Interviewer: The target is a DUF306 domain-containing protein from Trypanosomatidae, with this sequence: MEMKSLIGKYRVLSVNGRPAPAGVTVEFKPGENSGTIQMHAKVANFMNGQLKLGNRKLSGTLVSTMMLGSDDLMNIENALSQGFMDGMAYTVHDGGKLTLKSNTHTIKLVPA

The starting binder is a nanobody: EVQLVESGGGLVQPGGSLTLSCAASGFTFSIYDMAWYRQAPGKKRELVAGVNKEGKTSYMDSVKGRFTISRDNAKNSVYLQMNSLRAEDTAVYYCAAQVMLDKFYFLEYWGQGTLVTVSS

Modelled complex:
């Protein structure tokens, strides 16, 4: 049910309160299987993953391209990859804003 | 069938040099991005160096100036020249190939790995 509220493109505003560099984005579309969502992110790398949706969490393994970027960008990639691997709680707010929360990171996103 | 076969690993003393090779087959090599990763015992696999299909290279900070990645599309091969080797460079080194087919889909292939040991 909540999948429709997640679908779309987002700009990453911050990770743990630290402002994200311009141009960092996350996009969700329906996955190929029931209960899944497909994710694409642009950070230093392009990152993709099919995520399972359940109990207000998104979880799955990400695959990324093979580029090295700034420390800020690499930290965001680690937050995304580790967070989804462990299970990322999500909260959809008014105006389509999105908060993703893992054990170690809070990521704030807005519609792009 | 896709194959990536690494070679050139071995035992070397600190300060020494080694050249790793990766021979590729079973795909159109010239349209793939190529990279070397390494994994030391108890550590996560890490990207060491990459060379995209246009020949642009990138390196992790700790190997810049010491390692050089190159590709030879005529030989379907990618190389890693490692100079001024240090004990912390000890790891299994893996060749990887990747092509992005669209925003949501990559093809990715990996070799079996070749061991580099840097020790006295």
């Amino acid at each position: 049910m909540e999948m429709k509220s997640l679908i779309g493109k987002y700009r990453v505003l911050s990770v743990n309160g630290r402002p994200a560099p311009a141009g960092v984005t996350v996009e969700f579309k329906p996955g190929e299987n029931s209960g899944t969502i497909q994710m694409h992110a642009k950070v230093a790398n392009f990152m993709n993953g099919q995520l399972k949706l359940g109990n207000r969490k998104l979880s799955g393994t990400l695959v990324s391209t093979m580029m090295l970027g700034s420390d800020d960008l690499m930290n965001i990639e680690n937050a995304l990859s580790q967070g989804f691997m462990d299970g990322m709680a999500y909260t959809v707010h008014d105006g389509g804003k999105l908060t993703l929360k893992s054990n170690t990171h809070t990521i704030k996103l807005v519609p792009a | 069938e896709v194959q990536l076969v690494e070679s050139g690993g071995g035992l070397v003393q600190p300060g020494g040099s080694l050249t790793l090779s990766c021979a590729a087959s079973g795909f159109t090599f010239s349209i793939y991005d190529m990279a070397w990763y390494r994994q030391a015992p108890g550590k996560k696999r890490e990207l060491v160096a990459g060379v995209n299909k246009e020949g642009k290279t990138s390196y992790m900070d700790s190997v810049k100036g010491r390692f050089t990645i190159s590709r030879d599309n005529a030989k379907n091969s990618v190389y890693l020249q490692m100079n001024s080797l240090r004990a912390e460079d000890t790891a299994v080194y893996y060749c990887a190939a990747q092509v992005m087919l669209d925003k949501f889909y990559f093809l990715e292939y990996w070799g079996q790995g070749t061991l580099v040991t840097v020790s006295s």

Which part of the target are we looking at?

Designer: The site spans strand residues Glu27 to Lys29, Gln38 to His40, Phe46 and Asn48, loop residues Glu32 and Val63 to Leu68, and Gln82 in a helix. All structures are predicted, and every outcome is computed from their interfaces rather than measured. Numbering is sequential along each chain, not by an antibody scheme.

Each step is compared with the working design, the best so far. The starting nanobody cannot be placed reliably on the target, so its contacts are unknown.

Interviewer: Would Glu108→Val, in the binder's CDR3 loop, disrupt binding?

Designer: Yes, binding is predicted to suffer. An acidic side chain becomes a branched hydrophobic one. Polarity may matter here, but neither version has a dependable pose to show why.

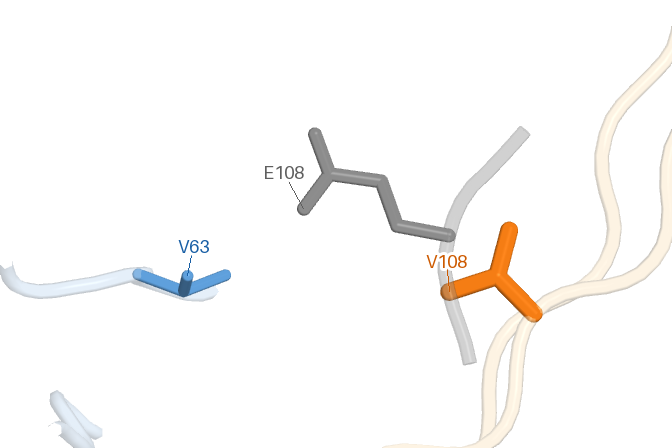
Glu108→Val with target Val63, showing the old side chain in gray, the new in orange and the target in blue. The close-ups each come from a single predicted structure, whose polar contacts are dashed; some don't hold up in repeat predictions, and the text doesn't count them.

Interviewer: Does Glu108→Lys disrupt association with the target?

Designer: Yes, modelled association weakens. Lysine is polar but longer and oppositely charged, so polarity alone seems insufficient. Glu108 stays.

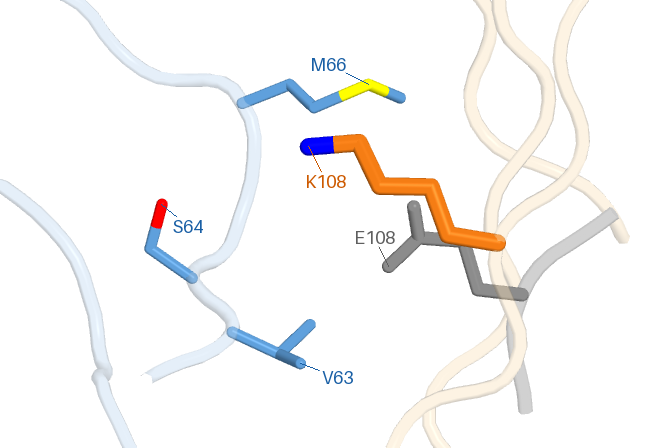
Glu108→Lys with target Val63, Ser64 and Met66.

Interviewer: Should I expect Ala35→Trp, in CDR1, to leave binding intact or change it?

Designer: Change it, for the worse, according to the prediction. A methyl group becomes a bulky double ring. Crowding is plausible, though the binder's placement is too uncertain to confirm it.

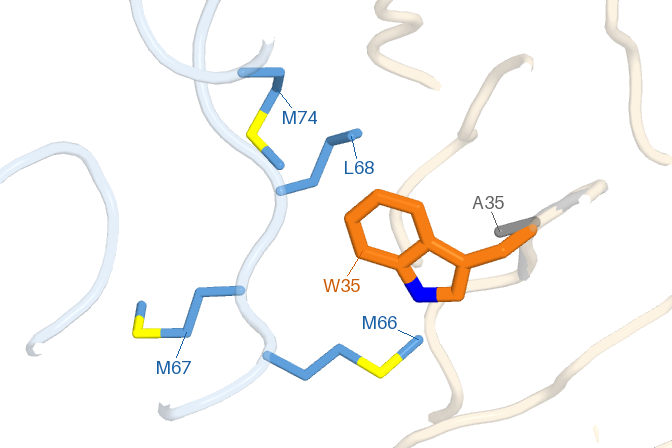
Ala35→Trp with target Met66, Met67, Leu68 and Met74, the old binder overlaid on the new pose.

Interviewer: Is Met100→Phe, in CDR3, an upgrade?

Designer: No, a predicted downgrade. Both are hydrophobic, but methionine can bend where a rigid ring cannot. That may matter here, although there are no trustworthy contacts to compare.

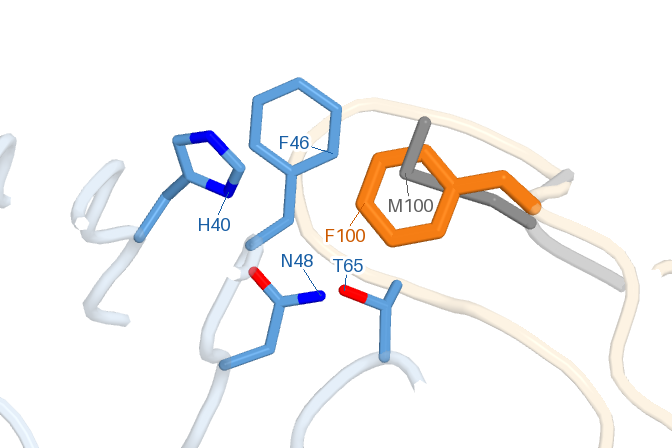
Met100→Phe with target His40, Phe46, Asn48 and Thr65.

Interviewer: I'm worried Gln98→His, also in CDR3, might wreck binding. Should I be?

Designer: Yes, binding is predicted to worsen. Histidine can still form hydrogen bonds, but it has a ring in place of an amide. From chemistry alone, I infer that the amide fits better.

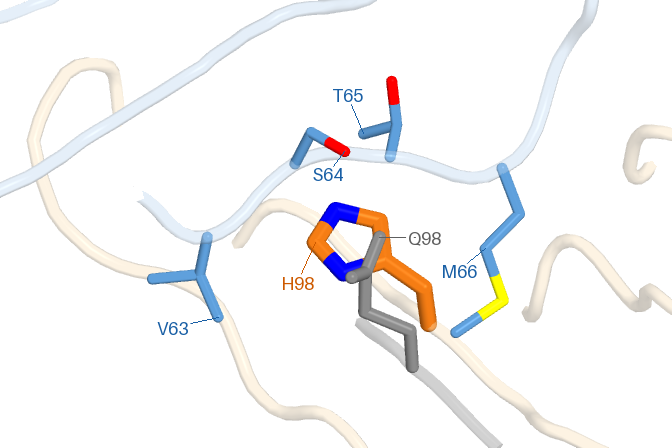
Gln98→His with target Val63, Ser64, Thr65 and Met66.

Interviewer: Is the interaction likely to be reinforced by Tyr59→Phe, in CDR2?

Designer: No, the computed interaction stays about the same. Only the hydroxyl is removed, which suggests it contributes little in this still poorly placed binder. The working design keeps Tyr59.

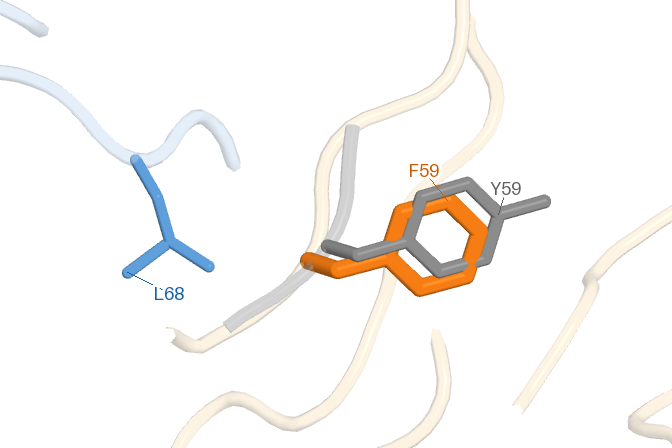
Tyr59→Phe with target Leu68.

Interviewer: Would Phe104→Met, in CDR3, disrupt binding?

Designer: Yes, weaker binding is expected. The side chain remains hydrophobic but loses its flat aromatic face. That shape may be useful, though neither version docks convincingly.

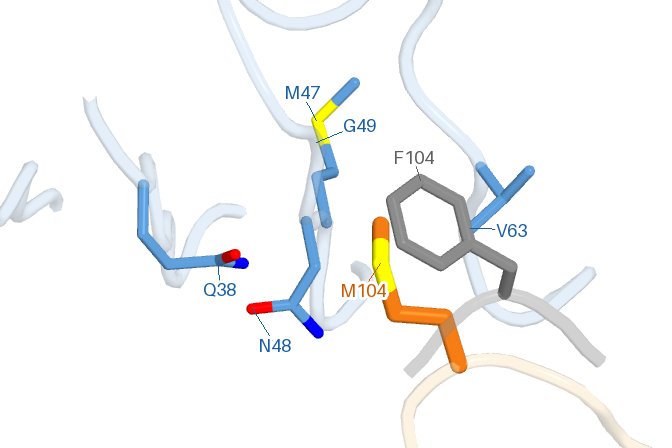
Phe104→Met with target Gln38, Met47, Asn48, Gly49 and Val63, the old binder overlaid on the new pose.

Interviewer: Does Ala35→Phe disrupt the binder's association?

Designer: Yes, predicted association is impaired. Phenylalanine is smaller than tryptophan but still far larger than alanine, consistent with limited room at this CDR1 position.

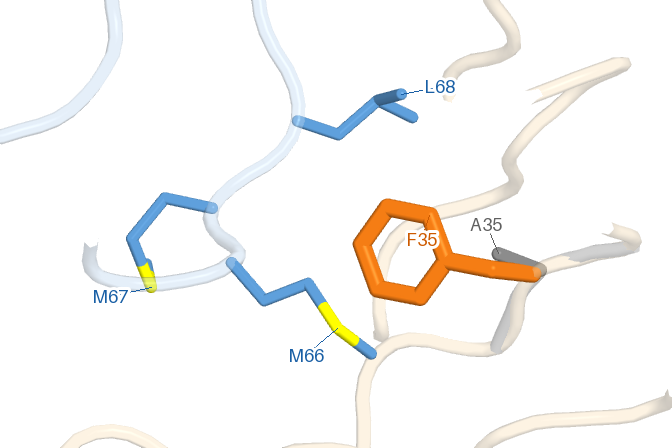
Ala35→Phe with target Met66, Met67 and Leu68, the old binder overlaid on the new pose.

Interviewer: Should Phe106→Pro leave binding intact, or change it?

Designer: The prediction is a change for the worse. Proline removes a large hydrophobic side chain and restricts the CDR3 backbone. Without a settled pose, I cannot separate those effects.

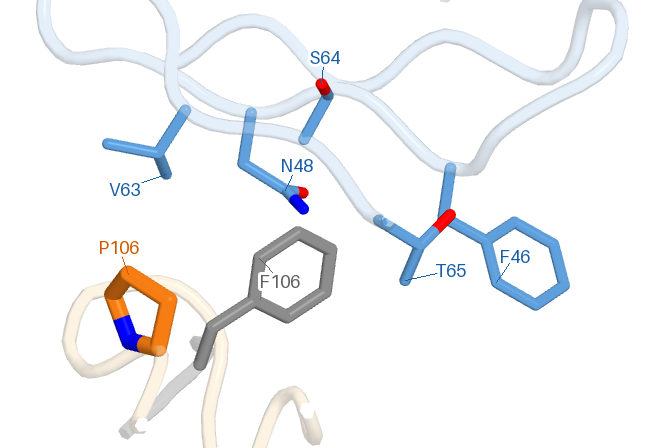
Phe106→Pro with target Phe46, Asn48, Val63, Ser64 and Thr65.

Interviewer: Is Ala35→Met an upgrade?

Designer: No, it is modelled as a downgrade. A flexible chain loses to alanine just as the rings do, so the difficulty seems to be size more than rigidity.

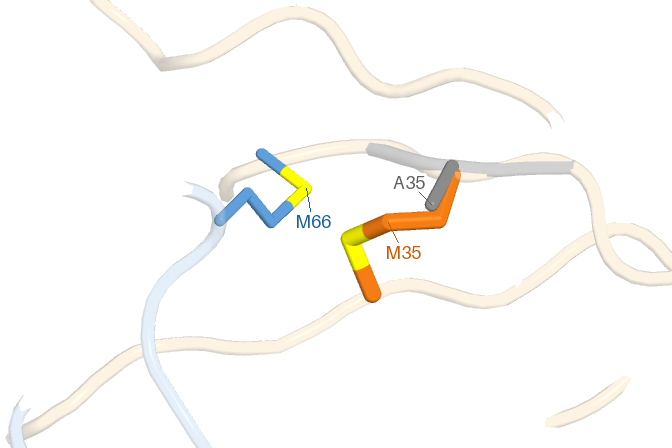
Ala35→Met with target Met66, the old binder overlaid on the new pose.

Interviewer: Should I worry that Phe104→Glu might wreck binding?

Designer: Yes, predicted binding declines. A negative charge, which is costly to bury, replaces the aromatic ring. Together with the methionine result, this suggests the ring is worth having.

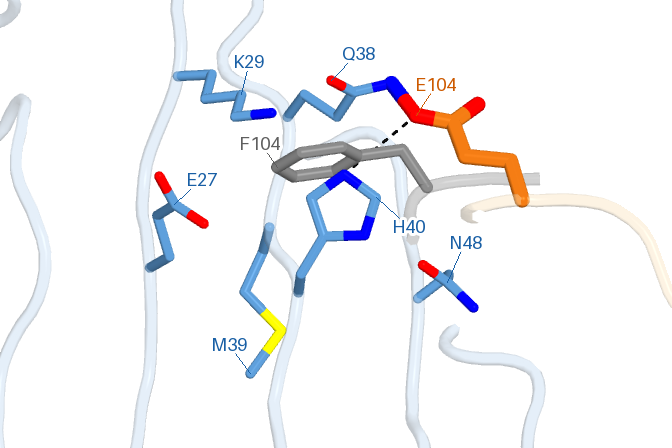
Phe104→Glu with target Glu27, Lys29, Gln38, Met39, His40 and Asn48.

Interviewer: Is Ser58→Phe, in CDR2, likely to reinforce the interaction?

Designer: No, it is predicted to undermine it. A small polar side chain becomes large and hydrophobic. No reliable contacts explain the loss, and Ser58 stays.

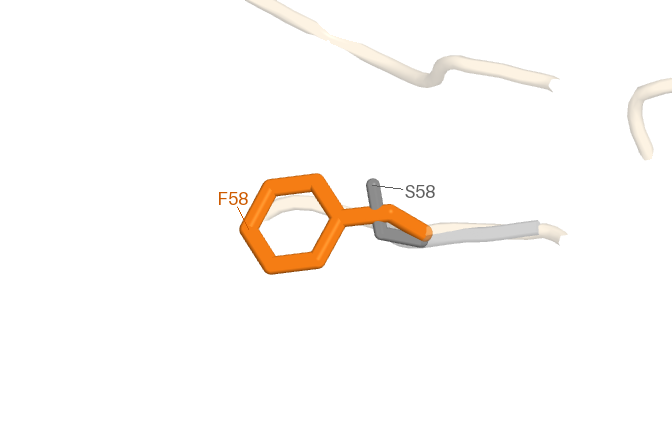
Ser58→Phe, the old binder overlaid on the new pose, with no target residue close enough to draw.

Interviewer: Would Ala35→Val disrupt binding?

Designer: Yes, computed binding weakens. Valine adds only modest bulk, though it branches next to the backbone. Every larger replacement fares worse than alanine, so the position probably needs to stay small.

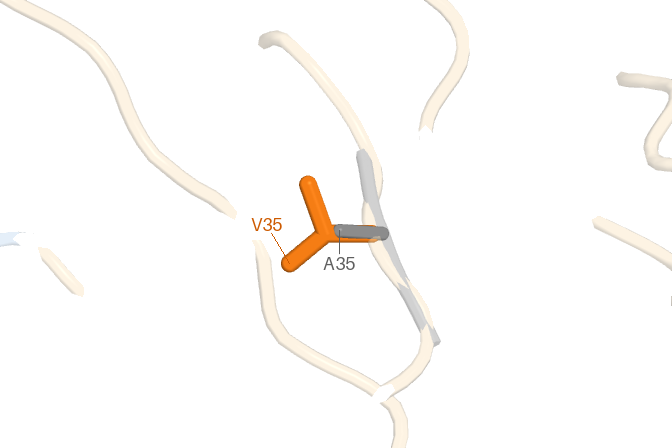
Ala35→Val, the old binder overlaid on the new pose, with no target residue within drawing range.

Interviewer: Does Tyr105→Pro, in CDR3, disrupt association?

Designer: Yes, association is expected to suffer. The ring, its hydroxyl and the backbone NH all disappear, and the uncertain pose leaves the cause open. The working design is still the starting sequence.

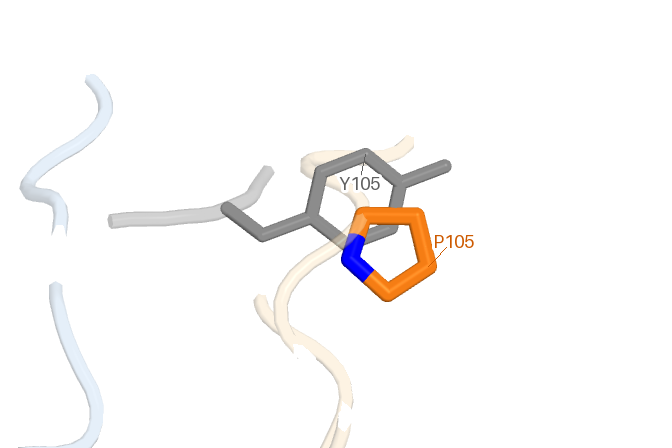
Tyr105→Pro, the old binder overlaid on the new pose, with no target residue near enough to show.

Interviewer: Should I expect Phe104→Trp to leave binding intact, or change it?

Designer: Change it, for the better, in the prediction. With phenylalanine the binder has no dependable placement. With tryptophan it has one, and Trp104 lies against target Glu27, Lys29, Gln38, Met39 and His40.

These strand residues are mostly polar, but their carbon chains and the histidine ring offer surface for a flat side chain. The broader indole plausibly covers it better, which also fits the losses with methionine and glutamate. Trp104 enters the working design.

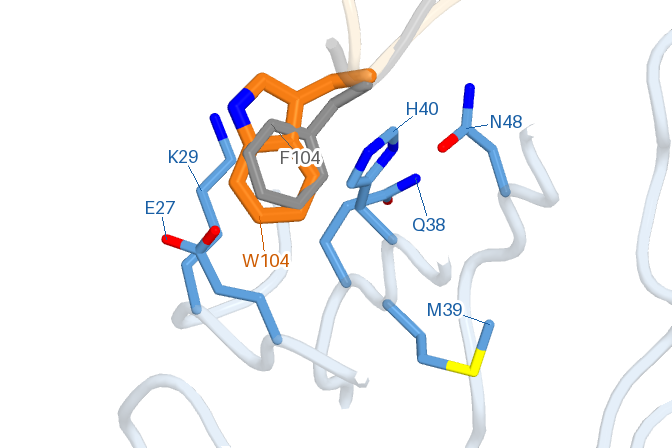
Phe104→Trp with target Glu27, Lys29, Gln38, Met39, His40 and Asn48.

Interviewer: Is Phe106→Met an upgrade?

Designer: Yes, a predicted upgrade. In CDR3, Phe106 rests against target Phe46, Asn48, Val63, Ser64 and Thr65. Met106 loses Phe46 but keeps the others, while binder Glu108 gains contact with target Val63.

A flexible hydrophobic chain may settle more comfortably against this target loop than a ring, while retaining the reach that proline lacks. Met106 is carried forward with Trp104.

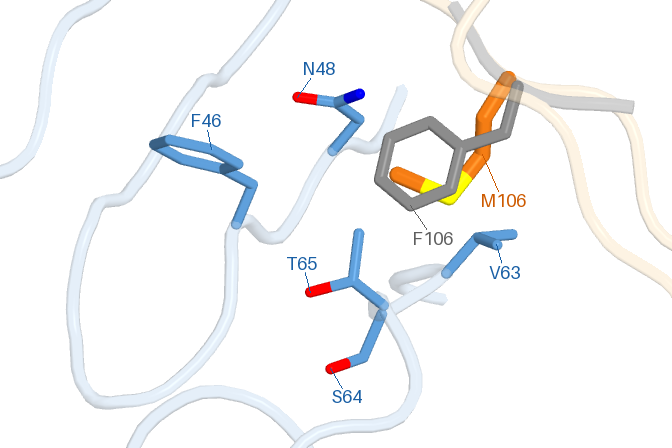
Phe106→Met with target Phe46, Asn48, Val63, Ser64 and Thr65.

Interviewer: I'm worried Gln98→Asn might wreck binding. Should I be?

Designer: No, it is predicted to enhance it. Both residues form a hydrogen bond to the backbone of target Ser64 and sit against target Met66, so the contacts do not explain the gain.

Unlike histidine, asparagine preserves the amide. Being one carbon shorter than glutamine, it may give up less freedom in making the same bond. Asn98 joins the working design.

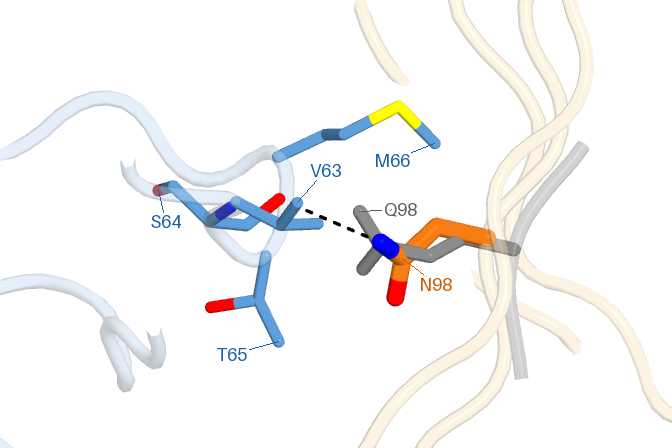
Gln98→Asn with target Val63, Ser64, Thr65 and Met66.

Interviewer: Is the interaction likely to be reinforced by Glu108→Asn?

Designer: No, the modelled interaction is left much as it is. Asn108 keeps glutamate's contact with target Val63 and adds a hydrogen bond to the backbone of target Ser64. Binder Met106 also reaches target Phe46.

A new hydrogen bond often just replaces one to water, which may be why nothing is gained. Given the earlier valine and lysine losses, this position seems to suit a polar residue without positive charge. Glu108 stays.

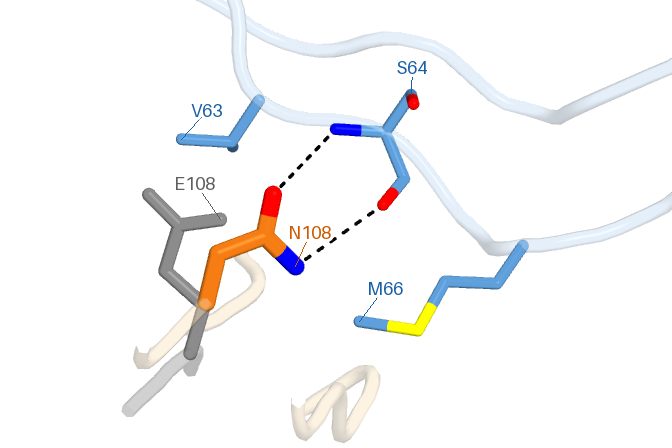
Glu108→Asn with target Val63, Ser64 and Met66.

Interviewer: Would Ala97→Phe, at the base of CDR3, disrupt binding?

Designer: Yes, predicted binding weakens. Alanine only grazes target Met66, and phenylalanine does no more. Elsewhere, binder Ala96 gains contact with target Met66, and binder Trp104 with target Phe28.

Those additions do not account for the loss. Perhaps the ring strains the loop base while adding little interface itself. Ala97 stays.

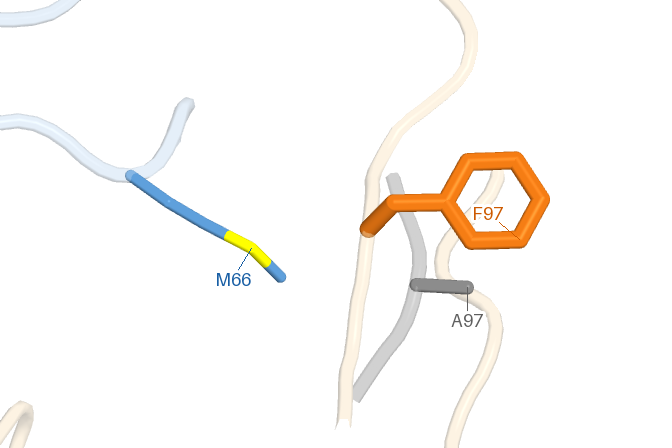
Ala97→Phe with target Met66.

Interviewer: Which design comes out best overall?

Designer: The one carrying the substitutions Gln98→Asn, Phe104→Trp and Phe106→Met. Its predicted binding is far better than the starting design's, although confidence in the modelled interface is only moderate. Its sequence is: EVQLVESGGGLVQPGGSLTLSCAASGFTFSIYDMAWYRQAPGKKRELVAGVNKEGKTSYMDSVKGRFTISRDNAKNSVYLQMNSLRAEDTAVYYCAANVMLDKWYMLEYWGQGTLVTVSS

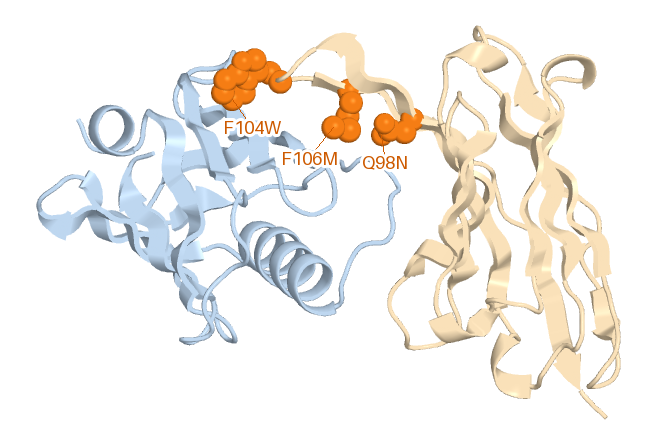
The whole final complex, with the target pale blue, the binder pale orange and the changed side chains as orange spheres.

Interviewer: So what does this target want from a binder?

Designer: The predictions favor a CDR3 that covers both the target's strands and its neighboring loop. On the strands, they favor a broad aromatic at binder position 104, where tryptophan adds backbone hydrogen bonds with target Gln38 and Asn48 to its packing. Beside it, binder Lys103 forms a salt bridge with target Glu27 and backbone hydrogen bonds with His40 and Asn48, while binder Tyr105 hydrogen-bonds to target Glu32.

Toward the loop, they favor flexible hydrophobic side chains: binder Met100 against target Phe46 and Thr65, and binder Met106 against target Asn48, Val63 and Ser64. A short amide at binder position 98 meets the target's Ser64 backbone, and either glutamate or asparagine serves at 108.

Target Met66 is surrounded by binder Ala35, Tyr37, Leu47 and Asn98. In the binder's framework, Leu47 also meets target Met67 and Leu68, Met60 touches target Leu68, and Lys44 hydrogen-bonds to target Gln82. No step tests those framework residues or Lys103.

On the binder, the predictions argue against enlarging Ala35, placing phenylalanine at 58, 97 or 100, histidine at 98, proline at 105 or 106, or valine or lysine at 108, and against losing the aromatic ring at 104. Among the substitutions tried, they favor added bulk only at 104, with slimmer side chains of similar chemistry at 98 and 106.